The target is UPF0201 protein ENN54_02605, from Candidatus Thermoplasmatota.

Target sequence: MEVSISAPVSATEDPERVKSAICNLFPEAAVQAHPDRLEASAHSLDMFRELLKKQQIRDTARQVLRHARRDHHLAFALNKQAAYAGAVNFAVVGHPLGVIQVTVEAEDPEALIDWLTEI

Starting minibinder sequence: PEYKWFIENFKVQAENQPSEEFKKAFKKEVKAIKKWLKEEIGFSEEEIEEFEKAAEEALKELDKLIEEKKKQ

Predicted starting complex, target first:
């Protein structure tokens, strides 16, 4: 599977803190800095899956991810403030400084959702 | 609060780049964050006043850093 991550870095945001927010959820991500954003790639969702379990939000995540599913990918957004604190939070509506955008390319997105959220 | 990330990041960057250009960017973002807190998060007037106070205190600190840089 291919995990693509993108997050804008606003004029008042610390790029190192935005990087930490990404890496807290995706510790194996390779991060590349651009003038106004960070882009990252990874091949694993292991930490993300572990955090869903620890936070006891697997049922909520299942609902969000099923709504976000397309033919061969999942596309969802994560809150930067929560990610910096090491937590997954899908509540990102209209944030002026932007969000962590995640796209996962997978042959079977339904099986991936089941694996991410299984008890 | 939902604006903690904004204020804390600003304080770090103010130490790194105390300039009038940075100050202008901060003021623009304060307006956008205030609107978001009010319209999307649903902050009360009292909660908005607390945010404005925090932003004003951070701005005063930036003004001091800009002035100190001019004297060096």
């Amino acid at each position: 599977m291919e995990v693509s991550i993108s997050a804008p870095v606003s004029a008042t945001e610390d790029p190192e803190r935005v990087k930490s927010a990404i890496c807290n959820l995706f510790p194996e991500a390779a991060v590349q800095a651009h003038p106004d954003r960070l882009e990252a790639s990874a091949h694993s969702l292991d930490m993300f899956r572990e955090l869903l379990k620890k936070q006891q939000i697997r049922d909520t995540a299942r609902q969000v991810l099923r709504h976000a599913r397309r033919d061969h990918h999942l596309a969802f957004a994560l809150n930067k403030q929560a990610a910096y604190a090491g937590a997954v939070n899908f509540a990102v509506v209209g944030h002026p400084l932007g969000v962590i955008q995640v796209t996962v390319e997978a042959e079977d997105p339904e099986a991936l959702i089941d694996w991410l959220t299984e008890i | 609060p939902e604006y903690k990330w904004f204020i804390e990041n600003f304080k770090v960057q103010a130490e790194n780049q105390p300039s009038e250009e940075f100050k202008k960017a901060f003021k623009k973002e304060v307006k956008a964050i205030k609107k978001w807190l009010k319209e999307e998060i649903g902050f009360s007037e009292e909660e908005i006043e607390e945010f404005e106070k925090a932003a004003e205190e951070a701005l005063k600190e930036l003004d001091k850093l800009i002035e100190e840089k001019k004297k060096q």

All structures and binding effects described here are computed, not measured.

## Design 1

Would mutating the binder's Glu2 to His, Phe6 to Val and Gln17 to Asn make it bind any differently? Yes, far more weakly, by prediction.

In helix 1, Val6 still rests against the target's Leu97, but probably covers it less well than a phenyl ring does. Loop position 2 only grazes the target's Gln81 either way, and position 17 has no lasting partner. The starting sequence remains the working design.

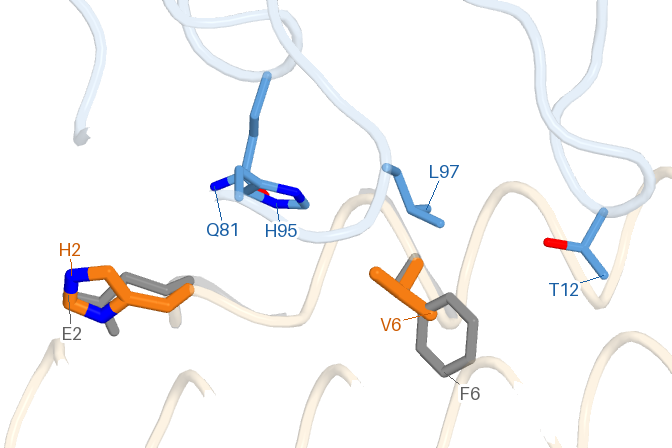
Phe6 to Val and Glu2 to His, with old side chains gray, new ones orange, and target Thr12, Gln81, His95 and Leu97 blue. These views use one predicted model apiece and draw its polar contacts as dashes; some don't hold up in repeat predictions, and the text doesn't count them.

## Design 2

Is binding impaired by Lys4 to Gln, Phe6 to Leu and Glu40 to Arg? Yes, predicted binding is impaired, so the mutations are dropped.

Binder positions 4 and 40 stay at the fringe of the interface. Leu6 keeps the contact with target Leu97, while the binder's Trp5 stops packing against target Glu13. Replacing Phe6 may subtly change how helix 1 sits.

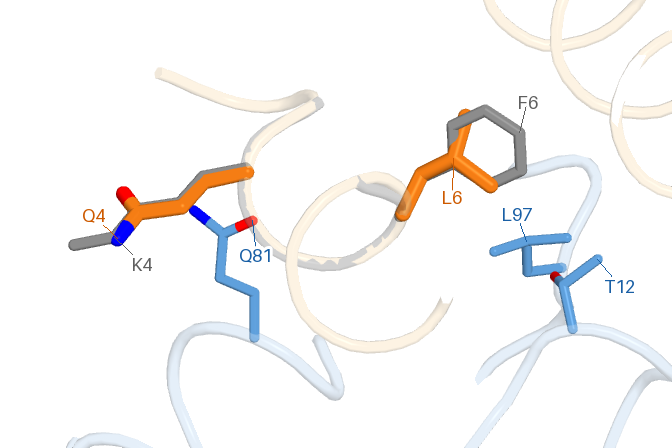
Phe6 to Leu and Lys4 to Gln, near target Thr12, Gln81 and Leu97.

## Design 3

Do Asn9 to Asp, Gln13 to Ser and Ala32 to Glu affect binding? They seem to: predicted binding weakens sharply, and the set is discarded.

No reliable complex emerges. In the working design, Asn9 hydrogen-bonds to the backbone of target Asp14, Gln13 lies along target Thr12, Glu13 and Asp14, and Ala32 meets target Pro96. That acidic stretch could repel Asp9, and serine may be too short to span it.

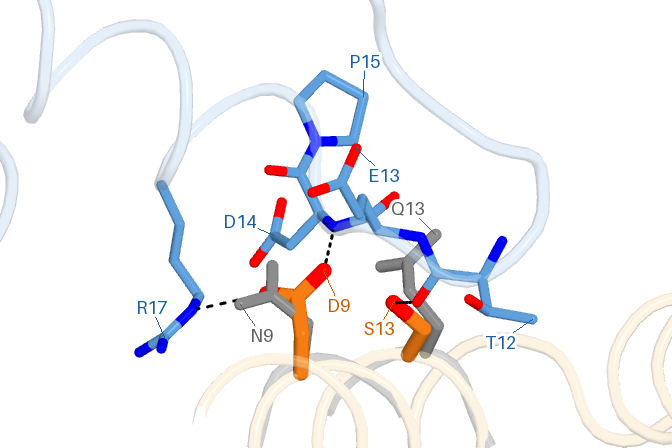
Asn9 to Asp and Gln13 to Ser, beside target Thr12, Glu13 and Asp14.

## Design 4

How do Pro1 to Val, Phe26 to Asn and Trp36 to Leu alter the interaction? The modelled interaction is greatly diminished, and the working design stands.

The variant cannot be placed with confidence. Helix 2 gives up Phe26, which touches target Thr12, and Trp36, which covers target His95 and Pro96 and hydrogen-bonds to the Val93 backbone. Losing this aromatic surface is a plausible cause.

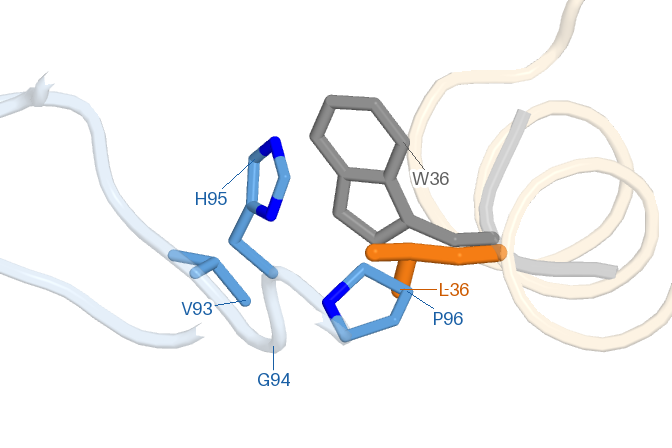
Trp36 to Leu, overlaid on the working design's pose by target Val93, His95 and Pro96.

## Design 5

Would Lys4 to Tyr, Glu8 to Trp and Val12 to Trp change how tightly the binder holds? Yes, it is expected to hold far more weakly, so none is kept.

Along helix 1, Tyr4 stays marginal, and Trp8 trades a salt bridge with target Arg17 for packing against Arg17 and Tyr84. Trp12 adds a hydrogen bond to target Asp14 and also reaches Arg17. These contacts do not explain so large a drop.

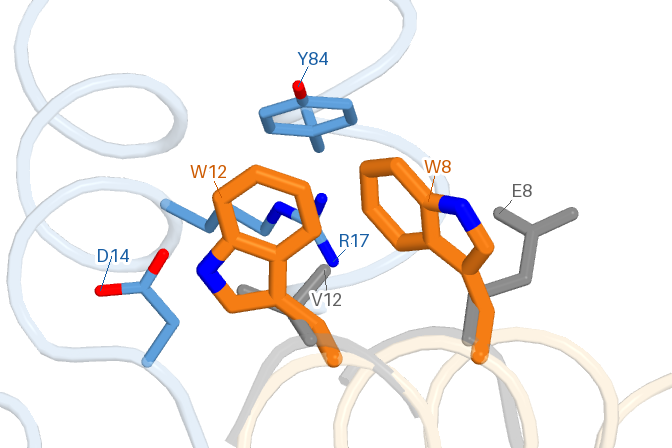
Val12 to Trp and Glu8 to Trp, with target Asp14, Arg17 and Tyr84.

## Design 6

Does binding suffer from Glu2 to Lys, Glu8 to Lys and Ala25 to Trp? Yes, severely, according to the prediction, and the working design is unchanged.

Without a trustworthy pose, the reasons are conjecture. Lys8 puts a positive charge where glutamate pairs with target Arg17, and Trp25 may not fit where alanine just brushes target Ala11 and Thr12.

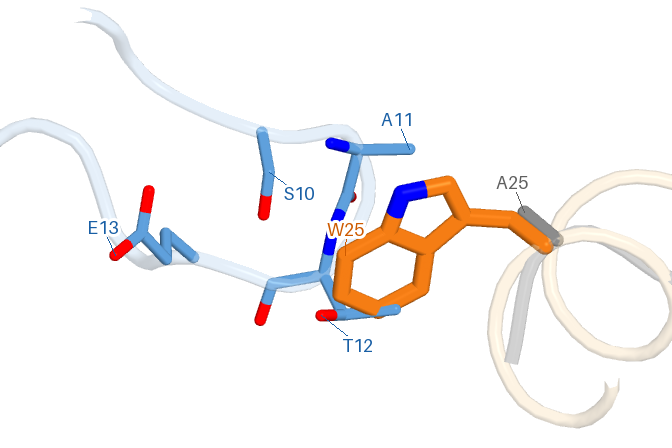
Ala25 to Trp, superimposed on the working design's pose near target Ala11 and Thr12.

## Design 7

Do Pro1 to His, Asn9 to Tyr and Ile33 to Tyr make a difference? Apparently so: computed binding is much weaker, and all three are set aside.

The binder's placement becomes uncertain. Its Asn9 normally fits against target Glu13 and Asp14, and its Ile33 against target Pro96. Tyrosine rings may crowd either site.

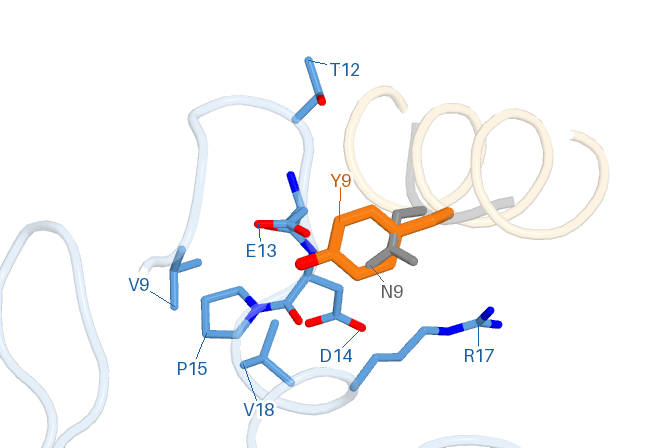
Asn9 to Tyr, laid over the working design's pose by target Glu13, Asp14, Arg17 and Val18.

## Design 8

What do Phe22 to Leu, Phe26 to Ser and Ile33 to Gln do to the interaction? They greatly diminish it in the model and are not retained.

No dependable arrangement is found. Both phenylalanines adjoin target Thr12, and Ile33 meets target Pro96. Polar serine and glutamine could spoil this hydrophobic face of helix 2, or the binder's own fold.

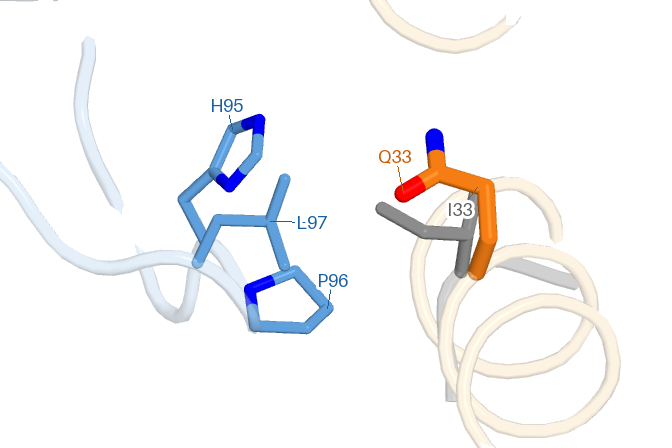
Ile33 to Gln, overlaid on the working design's pose beside target His95, Pro96 and Leu97.

## Design 9

Would Glu8 to Asp, Phe10 to Ala and Ala32 to Glu leave binding any different? Yes, it is predicted to be stronger, and this becomes the working design.

Where Phe10 leans on target Thr12, Ala10 makes a backbone-to-backbone hydrogen bond with it, perhaps because a small side chain allows a closer approach. Glu32 maintains the contact with target Pro96. The gain comes although the shorter Asp8 loses the salt bridge to target Arg17 and Trp5 no longer packs against target Glu13. No single mutation can be credited.

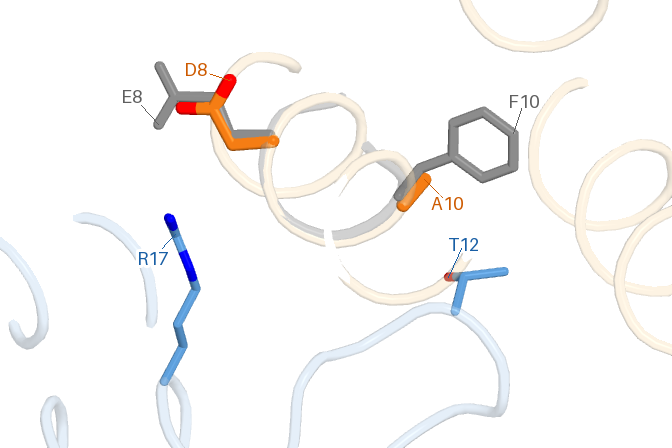
Phe10 to Ala and Glu8 to Asp, with target Thr12 and Arg17.

## Design 10

Is binding impaired by Ala10 to Asp, Phe22 to Lys and Glu29 to Ala? Yes, heavily, in the prediction, so design 9 stays.

All three original residues meet target Thr12, Glu29 with a hydrogen bond and further packing against target Leu97. The variant has no convincing pose. New charges around that threonine may be costly to bury, and Ala29 may leave a gap.

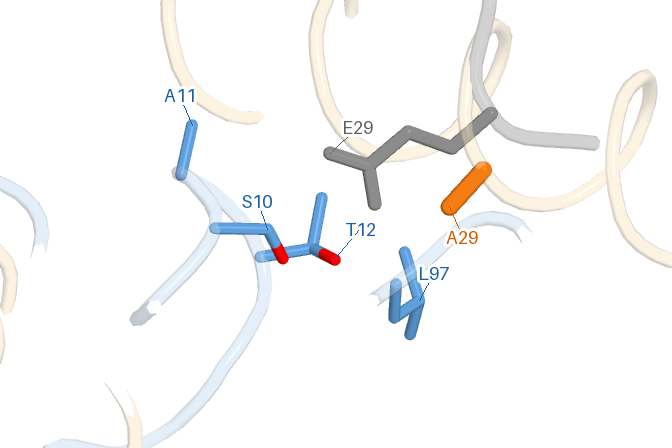
Glu29 to Ala, placed on the working design's pose near target Ser10, Thr12 and Leu97.

## Design 11

Do Val12 to Pro, Ile33 to Leu and Trp36 to Tyr affect binding? They seem to: modelled binding weakens, and they are dropped.

Leu33 and Tyr36 still cover the target loop around Pro96, and Phe6 gains contact with target Thr12. Pro12, however, loses valine's packing against target Asp14. Lacking a backbone amide hydrogen, proline may also distort helix 1.

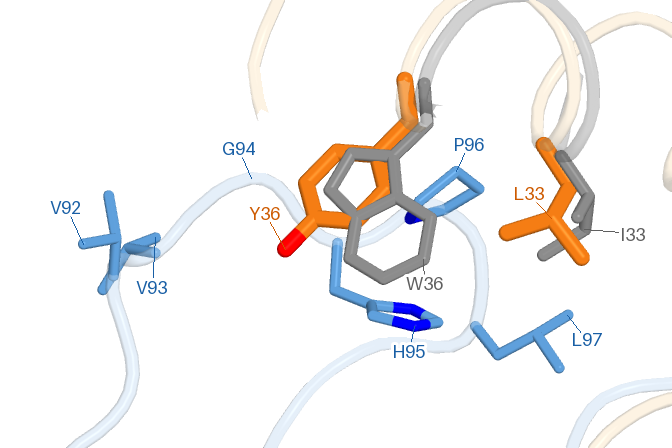
Trp36 to Tyr and Ile33 to Leu, against target Gly94, His95 and Pro96.

## Design 12

How do Trp5 to Glu, Val12 to Ile and Ser44 to Thr alter the interaction? The computed interaction is much diminished, leaving design 9 in place.

Trp5 nestles among target Arg17, Val18, Lys80, Gln81 and Tyr84 and hydrogen-bonds to Glu13. Glu5 offers only a salt bridge to Arg17 and packing against Gln81, probably leaving this site underfilled. The binder's Pro1 and Asn9 also lose their original hydrogen bonds, and Ile12 slips off target Asp14. Thr44 lies outside the interface.

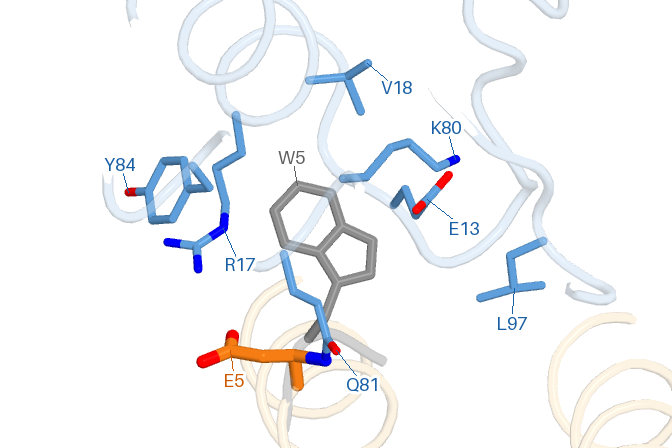
Trp5 to Glu, among target Glu13, Arg17, Val18, Lys80, Gln81 and Tyr84.

## Design 13

Would Pro1 to Tyr, Val12 to Glu and Glu32 to Phe change binding? Yes, it is expected to be far weaker, and none carries forward.

Glu12 forms a salt bridge with target Arg17 but sits near target Asp14, where repulsion may outweigh the benefit. Tyr1 loses the backbone hydrogen bond to target Gln81, and Phe32 scarcely reaches target Pro96.

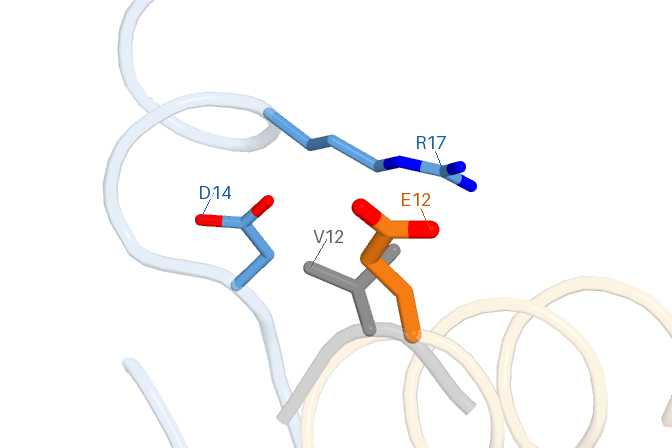
Val12 to Glu, beside target Asp14 and Arg17.

## Design 14

Is binding harmed by Tyr3 to Gln, Lys4 to Ser and Val12 to Asp? Yes, predicted binding falls steeply, so design 9 remains.

Asp12 likewise pairs with target Arg17 while approaching the negative Asp14. The binder's N-terminal end also seems to shift: Pro1 and Trp5 lose their backbone hydrogen bonds to target Gln81. New bonds from Glu2 to target Asn79 and His95 apparently do not compensate.

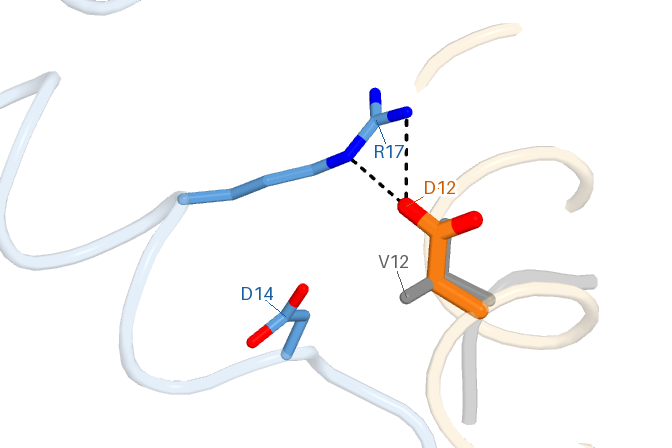
Val12 to Asp, near target Asp14 and Arg17.

## Design 15

Do Pro1 to Ser, Glu2 to His and Val12 to Ile influence binding? They appear to: computed binding weakens, and the set is not adopted.

Ser1 preserves the backbone hydrogen bond to target Gln81, His2 remains peripheral, and Ile12 extends valine's packing from target Asp14 to Arg17. Nothing in these contacts accounts for the decline.

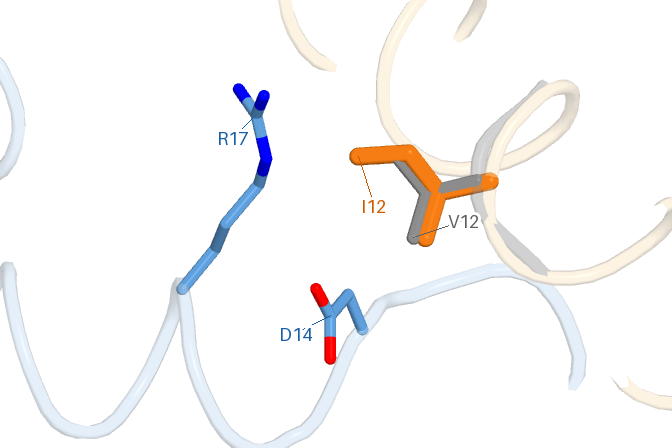
Val12 to Ile, with target Asp14 and Arg17.

## Design 16

How do Val12 to Ile, Asn16 to Arg and Glu29 to Ile alter the interaction? The predicted interaction is enhanced, and all three are kept.

Asn16 has no steady partner, whereas the longer, positive Arg16 forms a salt bridge with target Asp14. Ile12 lies against target Asp14 and Arg17. Ile29 gives up a hydrogen bond to target Thr12 but still covers it and Leu97 without burying a charge, and Phe6 now reaches Thr12 too. Charge pairing and nonpolar packing may both help, though their shares cannot be separated.

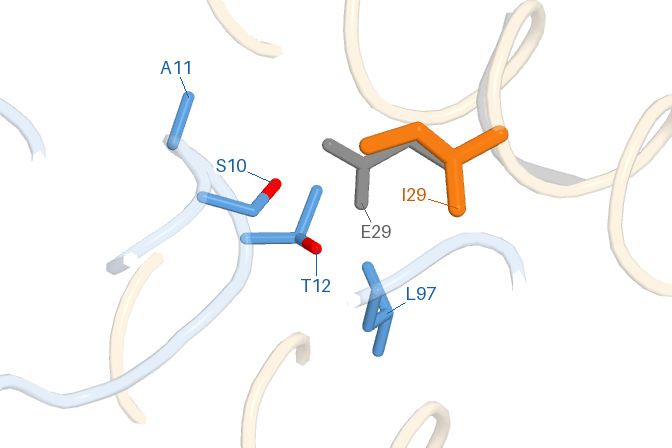
Glu29 to Ile, by target Ser10, Ala11, Thr12 and Leu97.

## What the target asks of a binder

Design 16 is the best predicted binder overall. It combines Glu8 to Asp, Phe10 to Ala and Ala32 to Glu with Val12 to Ile, Asn16 to Arg and Glu29 to Ile.

Final sequence: PEYKWFIDNAKIQAERQPSEEFKKAFKKIVKEIKKWLKEEIGFSEEEIEEFEKAAEEALKELDKLIEEKKKQ

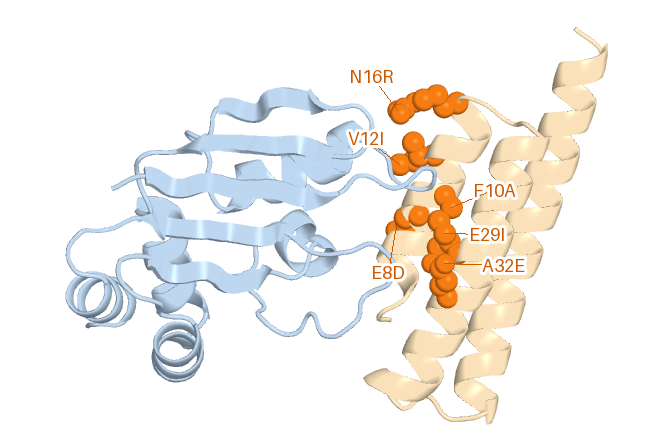
The final complex, with the target pale blue, the binder pale orange and side chains that differ from the start as orange spheres.

Because mutations come in groups, preferences at single positions are inferences. On binder helix 1, the predictions favor tryptophan at 5 between the target's helices, phenylalanine at 6 against target Leu97, and neutral amides at 9 and 13 along the target's acidic loop. They also favor a small residue at 10 by target Thr12, with a branched hydrophobe at 12 and a positive charge at 16 by target Asp14. Just before this helix, Pro1 supplies a backbone hydrogen bond to target Gln81.

On helix 2, they favor hydrophobic Phe22 and Ile29 around target Thr12, and Ile33 and Trp36 over the target's Pro96 loop, with glutamate tolerated at 32.

The predictions argue against acidic residues at binder positions 5, 9 and 12, proline or tryptophan at 12, smaller side chains at 6, replacing Pro1, and polar substitutions at 22, 26 and 33.